# Designing a Minibinder for a GIY-YIG Domain Protein

A tryptophan, set in a strand near several arginines, was the most distinctive residue of the binding site on this GIY-YIG domain-containing protein from a Paracoccaceae bacterium. Elsewhere in the site, a helix presented a row of aromatic side chains. The binder was a helical protein of 65 residues.

Target sequence: MGFVYMLTSPSKKRYIGITTKDDVEERWNNHLKKNSHCTLLKRAIDKYGFDSFKKEVLVKINNQFLQSYEKKFINVYNTLAPNGYNCTTGGELNKKLSEETKQKISKTTKQTWANKPTSNGSIEFTGIRYNARYGKTRKRIGSYETYELAQKAIKQWKETGTIQQEGLFIRNTGCIWKRGRKFVAMKNHKNLGTFDTREDAQKAIDDYIKSL

Starting binder: QSEYEYATIQVAKRLIKDGFTNEFIVDVLMDLQGELFTREELEEFLIDAMEEYAEEYGDESAFNN

Predicted starting complex, target first:
């Protein structure tokens, strides 16, 4: 596990960084060193004092994702100079090669996952619950409170084709958001379609709820 | 267990917290994970992130953003 972090100066300009250290504050303290390679940030620290910076962990994720996520977050939070304190988009020759290697591994893993028959399905932690999936299509069975309930749900689906209700998390509120000029409607993790207006998307959710 | 699904959900959850629109968040997830997951799968993970965010912060505004 590593960190993607954001530092915000009193001027509201920002810096995105990554670290594989267990303690993100150890990395933050390294920015104070005179020999820091992060020259724009170091000048801002000298100007404002580091205690005046807002210091945030954006995400804690596996180290394999850090370089690609750093690059994306520099774009998302607009931290490339002169708008922020990042000197590069997060690309070094070694970073780029490592990123391409990570993408090749990820692509191979996805192909293996997609093509591999699963006799036992899969269970994936979300941060608070366990998503159970089965089969080569990765059919979503449901989200469960515990790993053991997710295991039982996979077994029940395999044996009966029915959704286990014990420990199943259900949310009753529908979702609508834009996709281009249209609107996506979703309910119970099910895509109900894409519609020309928000009103049509809402009607689809209402009709789906009535059909239950 | 899958570090890919977890990373996707945690990034989506942070972008929800920072007030980005759902369309923009899905586009970000497509850039990061589109070789592994379909757009539809990433939208399912965005729903998971919305649910986690609502539980943690008591804020359901993301479901219609």
């Amino acid at each position: 596990m590593g960190f993607v972090y954001m530092l915000t100066s009193p001027s509201k300009k920002r810096y995105i960084g990554i670290t594989t250290k267990d303690d993100v504050e150890e990395r933050w303290n390294n920015h104070l060193k005179k020999n820091s390679h992060c020259t724009l940030l170091k000048r801002a620290i000298d100007k404002y004092g580091f205690d005046s910076f807002k210091k945030e962990v954006l995400v804690k994720i596996n180290n394999q994702f850090l370089q690609s996520y750093e690059k994306k977050f520099i774009n998302v939070y607009n931290t490339l100079a002169p708008n922020g304190y990042n000197c590069t988009t997060g690309g070094e020759l070694n970073k780029k090669l490592s990123e391409e290697t990570k993408q090749k591994i990820s692509k191979t893993t996805k192909q293996t996952w997609a093509n591999k028959p699963t006799s036992n399905g899969s269970i994936e932690f979300t941060g608070i619950r366990y998503n159970a999936r089965y089969g080569k299509t990765r059919k979503r069975i449901g989200s469960y409170e515990t790993y053991e309930l997710a295991q039982k749900a996979i077994k029940q689906w395999k044996e009966t084709g029915t959704i286990q209700q014990e420990g199943l998390f259900i949310r009753n509120t529908g979702c609508i958001w834009k996709r281009g000029r249209k609107f996506v409607a979703m309910k119970n993790h099910k895509n109900l379609g894409t519609f020309d207006t928000r009103e049509d998307a809402q009607k689809a959710i209402d009709d789906y709820i009535k059909s239950l | 267990q899958s570090e890919y699904e977890y990373a996707t959900i945690q990034v989506a959850k942070r972008l929800i917290k920072d007030g980005f629109t759902n369309e923009f968040i899905v586009d970000v997830l497509m850039d990061l994970q589109g070789e592994l997951f379909t757009r539809e799968e990433l939208e399912e993970f965005l729903i998971d992130a919305m649910e986690e965010y609502a539980e943690e912060y008591g804020d359901e505004s993301a479901f219609n953003n």

All structures and binding effects described here were computed, not measured. Each mutant was compared with the parent sequence, the best design up to that point.

## 1. Positions 3, 37 and 64

The mutations E to K at position 3, F to R at 37 and N to D at 64 were together predicted to be strongly deleterious. In helix 1, E3 had hydrogen-bonded to target N62 and Q64 and rested against F65, whereas lysine only grazed target M1. Position 37 made no stable target contact in either form, and D64 gained a backbone hydrogen bond to target R198. The lost helix 1 contacts may have mattered, but no single mutation could be blamed.

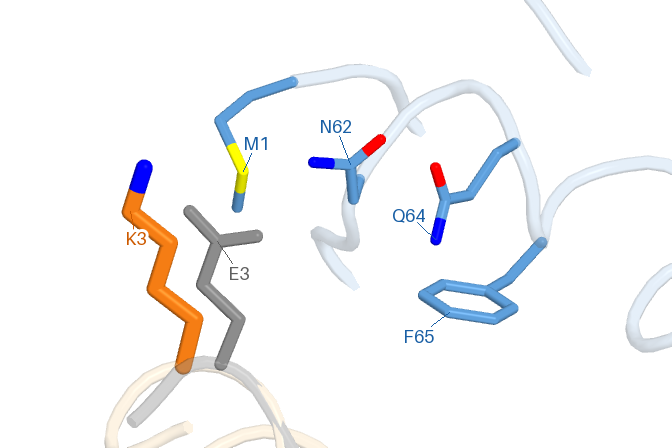
E to K at position 3 near target M1, N62, Q64 and F65, with the old side chain gray, the new one orange and target residues blue. In every panel, a dashed line is a polar contact in that particular model; the text counts only contacts that most of the models share.

## 2. Positions 5, 9 and 36

Combining E to L at position 5, I to E at 9 and L to F at 36 was predicted to be deleterious. The binder shifted. F36 reached target F65, L97, K102 and I105, but L5 exchanged target E124 and N131 for W113, and both position 9 and binder Y6 left target T126. The new packing apparently did not offset the displacement of helix 1.

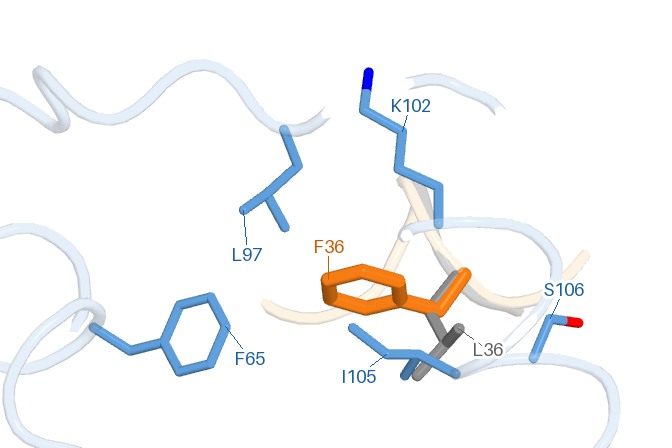
L to F at position 36 near target F65, L97, K102 and I105, with the old binder laid onto the new pose.

## 3. Position 18

D to N at position 18 was predicted to be strongly deleterious. Both side chains hydrogen-bonded to and lay against target Y77, so their own contacts did not explain the result. Removing the charge did coincide with losses along helix 1, including the contact between binder L15 and target Y77.

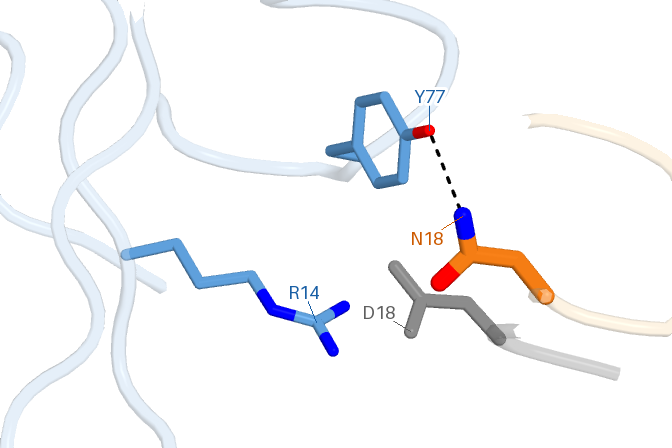
D to N at position 18 beside target R14 and Y77.

## 4. Positions 15, 28 and 52

A mutant with L to F at position 15, V to T at 28 and E to G at 52 was predicted to be beneficial and became the parent sequence. L15 had touched only target Y77, whereas phenylalanine spanned F73, V76 and Y77. T28 kept target K72 but lost V76, and G52 gave up a hydrogen bond to target T126. A larger ring plausibly suited the aromatic patch, although its contribution was not isolated.

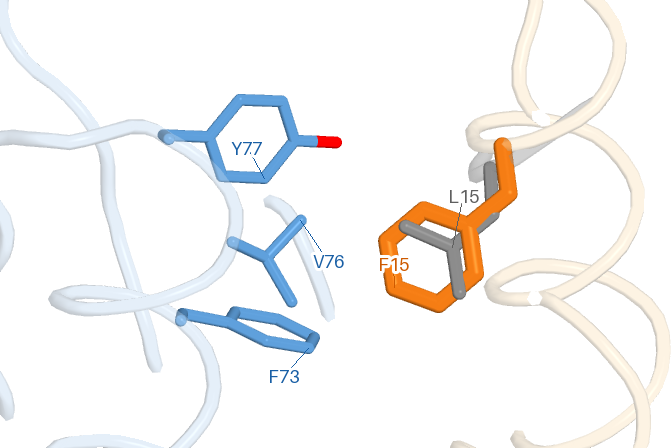
L to F at position 15 against target F73, V76 and Y77.

## 5. Position 47

Shortening I to V at position 47 was predicted to be neutral, and isoleucine was retained. In helix 3 it had contacted target C175, W177, M186 and H189, while valine reached only H189. The lost packing evidently cost little.

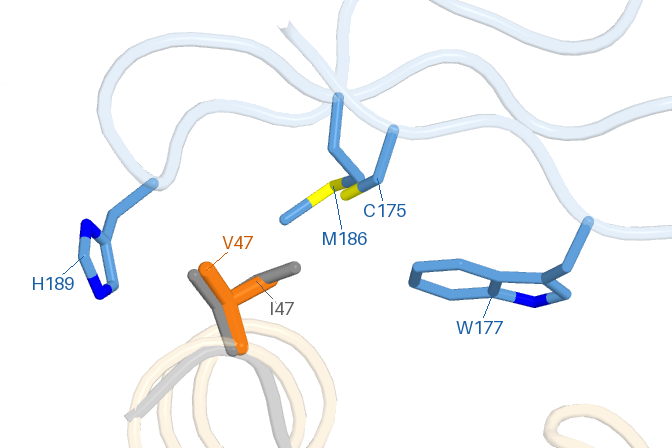
I to V at position 47 near target C175, W177, M186 and H189.

## 6. Position 48

The predicted effect of D to N at position 48 was deleterious. Aspartate had touched target T126 and hydrogen-bonded to N131 and H189; asparagine kept only the N131 bond. A carboxylate, which accepts hydrogen bonds through both oxygens, probably bridged these partners better than an amide.

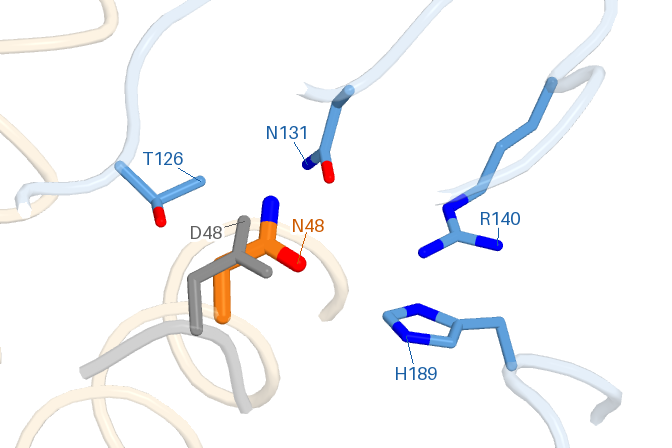
D to N at position 48 among target T126, N131, R140 and H189.

## 7. Positions 1, 33 and 46

Together, Q to L at position 1, Q to R at 33 and L to I at 46 were predicted to be strongly deleterious. Position 1 lost target W113, and R33 lay against target F65 and Y69 without the glutamine's hydrogen bond to Y69. I46 still met target W177. Binder Y4 and I9 also lost contacts, suggesting a loosened helix 1.

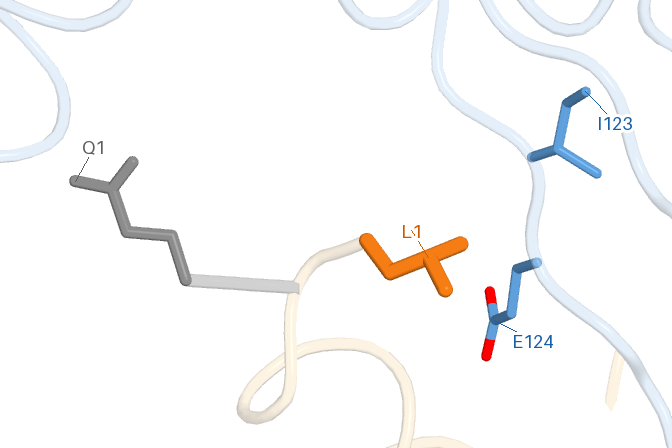
Q to L at position 1 near target I123 and E124, with the old binder laid onto the new pose.

## 8. Position 39

R to A at position 39 was predicted to be neutral and was not kept. Alanine removed a positive charge beside target R179, which then formed salt bridges with binder E23 and D27. However, binder L46 and M50 lost target W177, so the effects may have cancelled.

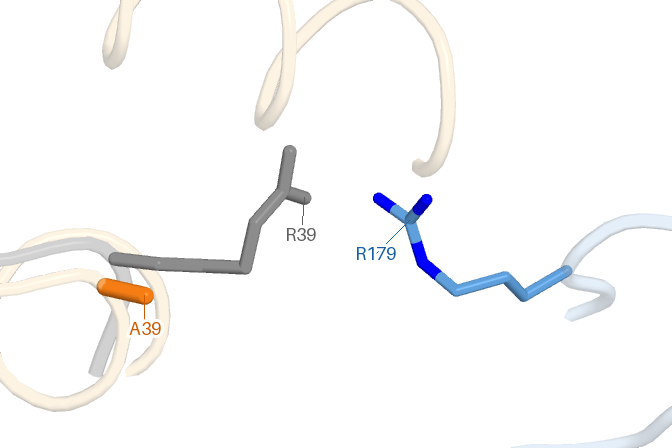
R to A at position 39 beside target R179.

## 9. Position 4

Changing Y to L at position 4 was predicted to be beneficial, giving a new parent sequence. Tyrosine had contacted target I61, N62 and F65, and leucine kept just the nonpolar I61 and F65. Binder Q33 also gained packing against target Y69. A compact aliphatic side chain seemed to fit this hydrophobic spot better than a bulky phenol.

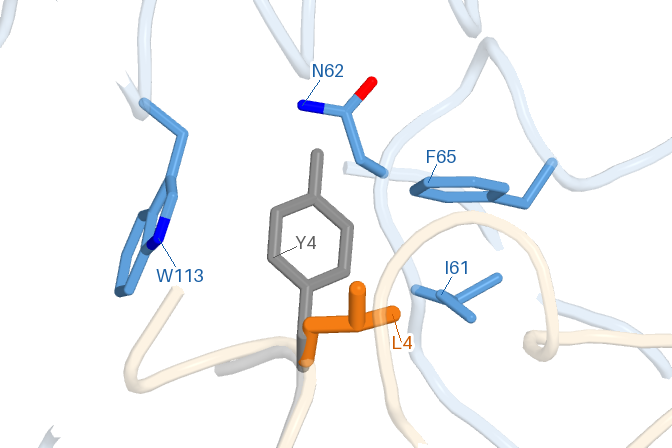
Y to L at position 4 near target I61, N62, F65 and W113.

## 10. Positions 28, 32 and 33

The set of T to M at position 28, L to K at 32 and Q to M at 33 was predicted to be strongly deleterious. The mutant could not be placed reliably on the target, so its contacts were unknown. In the parent sequence, these helix 2 residues had covered target Y69 and K72. Possible causes included a lysine facing target K72 and the loss of the hydrogen bond to Y69.

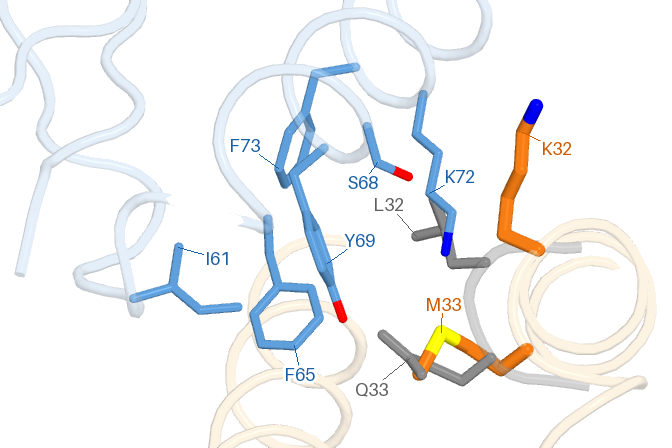
L to K at position 32 and Q to M at 33, with target F65, Y69, K72 and F73.

## 11. Position 23

Reversing the charge with E to K at position 23 was predicted to be deleterious. Glutamate had rested on target R179 and hydrogen-bonded to the G180 backbone. Lysine made no lasting contact, probably because this basic stretch repelled it.

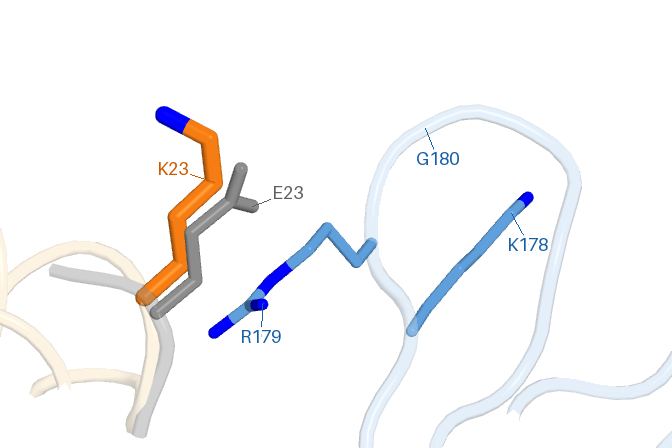
E to K at position 23 near target K178, R179 and G180.

## 12. Positions 4, 20 and 63

For L to V at position 4, F to L at 20 and F to I at 63, the joint prediction was deleterious. V4 lost target I61. L20 only brushed target V76, where phenylalanine had covered V76 and Y77. I63 kept target R171 and C175 but lost the backbone hydrogen bond to I176. Each smaller side chain gave something up, and their shares could not be separated.

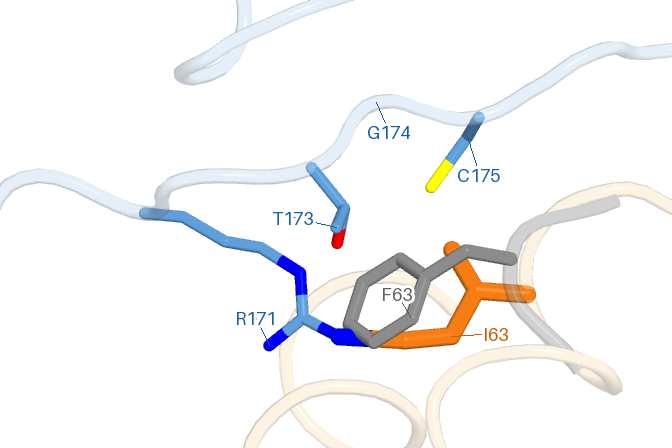
F to I at position 63 near target R171, T173, G174 and C175.

## 13. Position 23

E to D at position 23 was predicted to be neutral, so glutamate stayed. Aspartate remained against target R179 without bonding to G180. Set beside the lysine mutant, this suggested that charge mattered more here than length or that hydrogen bond.

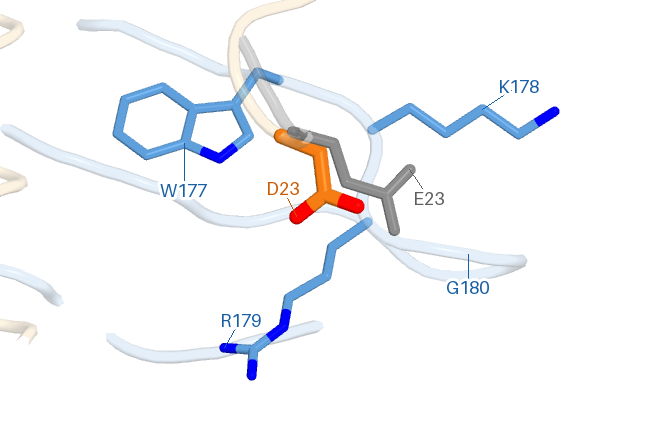
E to D at position 23 near target W177, K178, R179 and G180.

## 14. Positions 2, 48 and 52

The mutant carrying S to Q at position 2, D to F at 48 and G to M at 52 was predicted to be deleterious. Q2 barely met the target, while M52 spread over target T126, G127 and I128. F48 touched target N131 and H189 but could not hydrogen-bond to them, and binder Q10 lost its bond to the target T126 backbone. As with asparagine at 48, the result was consistent with a preference for aspartate.

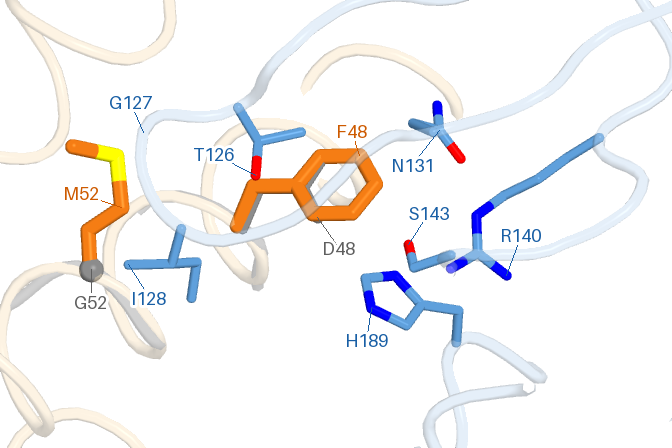
D to F at position 48 and G to M at 52, near target T126, I128, N131 and H189.

## 15. Position 5

E to Y at position 5 was predicted to be deleterious. Tyrosine still touched target E124 and removed the clash of like charges, but it forfeited a salt bridge to target R133. That ion pair probably outweighed the repulsion.

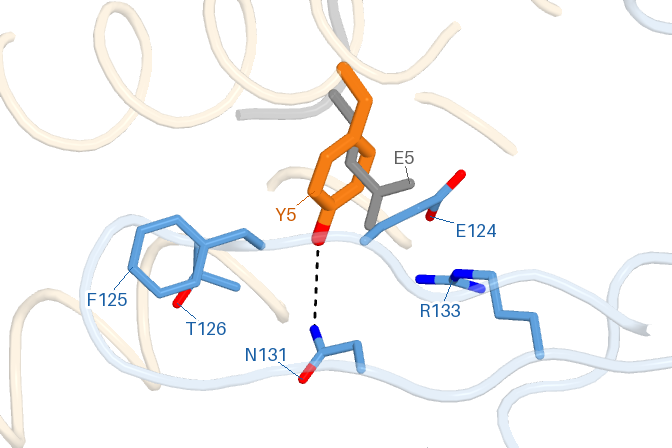
E to Y at position 5 near target E124, N131 and R133.

## What the target wanted

The best design was mutant 9, predicted to improve on the start. It carried Y to L at position 4, L to F at 15, V to T at 28 and E to G at 52.

Final binder: QSELEYATIQVAKRFIKDGFTNEFIVDTLMDLQGELFTREELEEFLIDAMEGYAEEYGDESAFNN

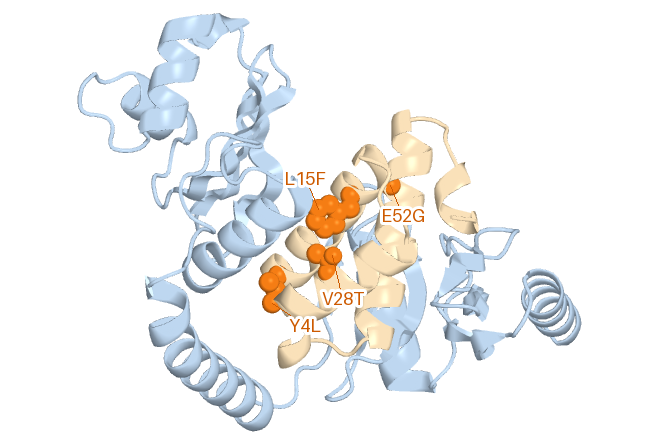
The final complex, with the target pale blue, the binder pale orange and side chains that differ from the start as orange spheres.

The predictions favored hydrophobic cover for the target's aromatic helix and its surroundings: binder L4 against target I61 and F65 and, on evidence from combined mutations, F15 and F20 over target V76 and Y77, with L32 and Q33 at target Y69. Binder helix 3 covered target W177, although valine was tolerated at 47.

They also favored carboxylates at binder position 5 facing target R133, 18 at Y77, 23 beside R179, and 48 between N131 and H189. Changes to avoid were amides at 18 or 48, a positive charge at 23, and extra bulk that came at the expense of a hydrogen bond or salt bridge.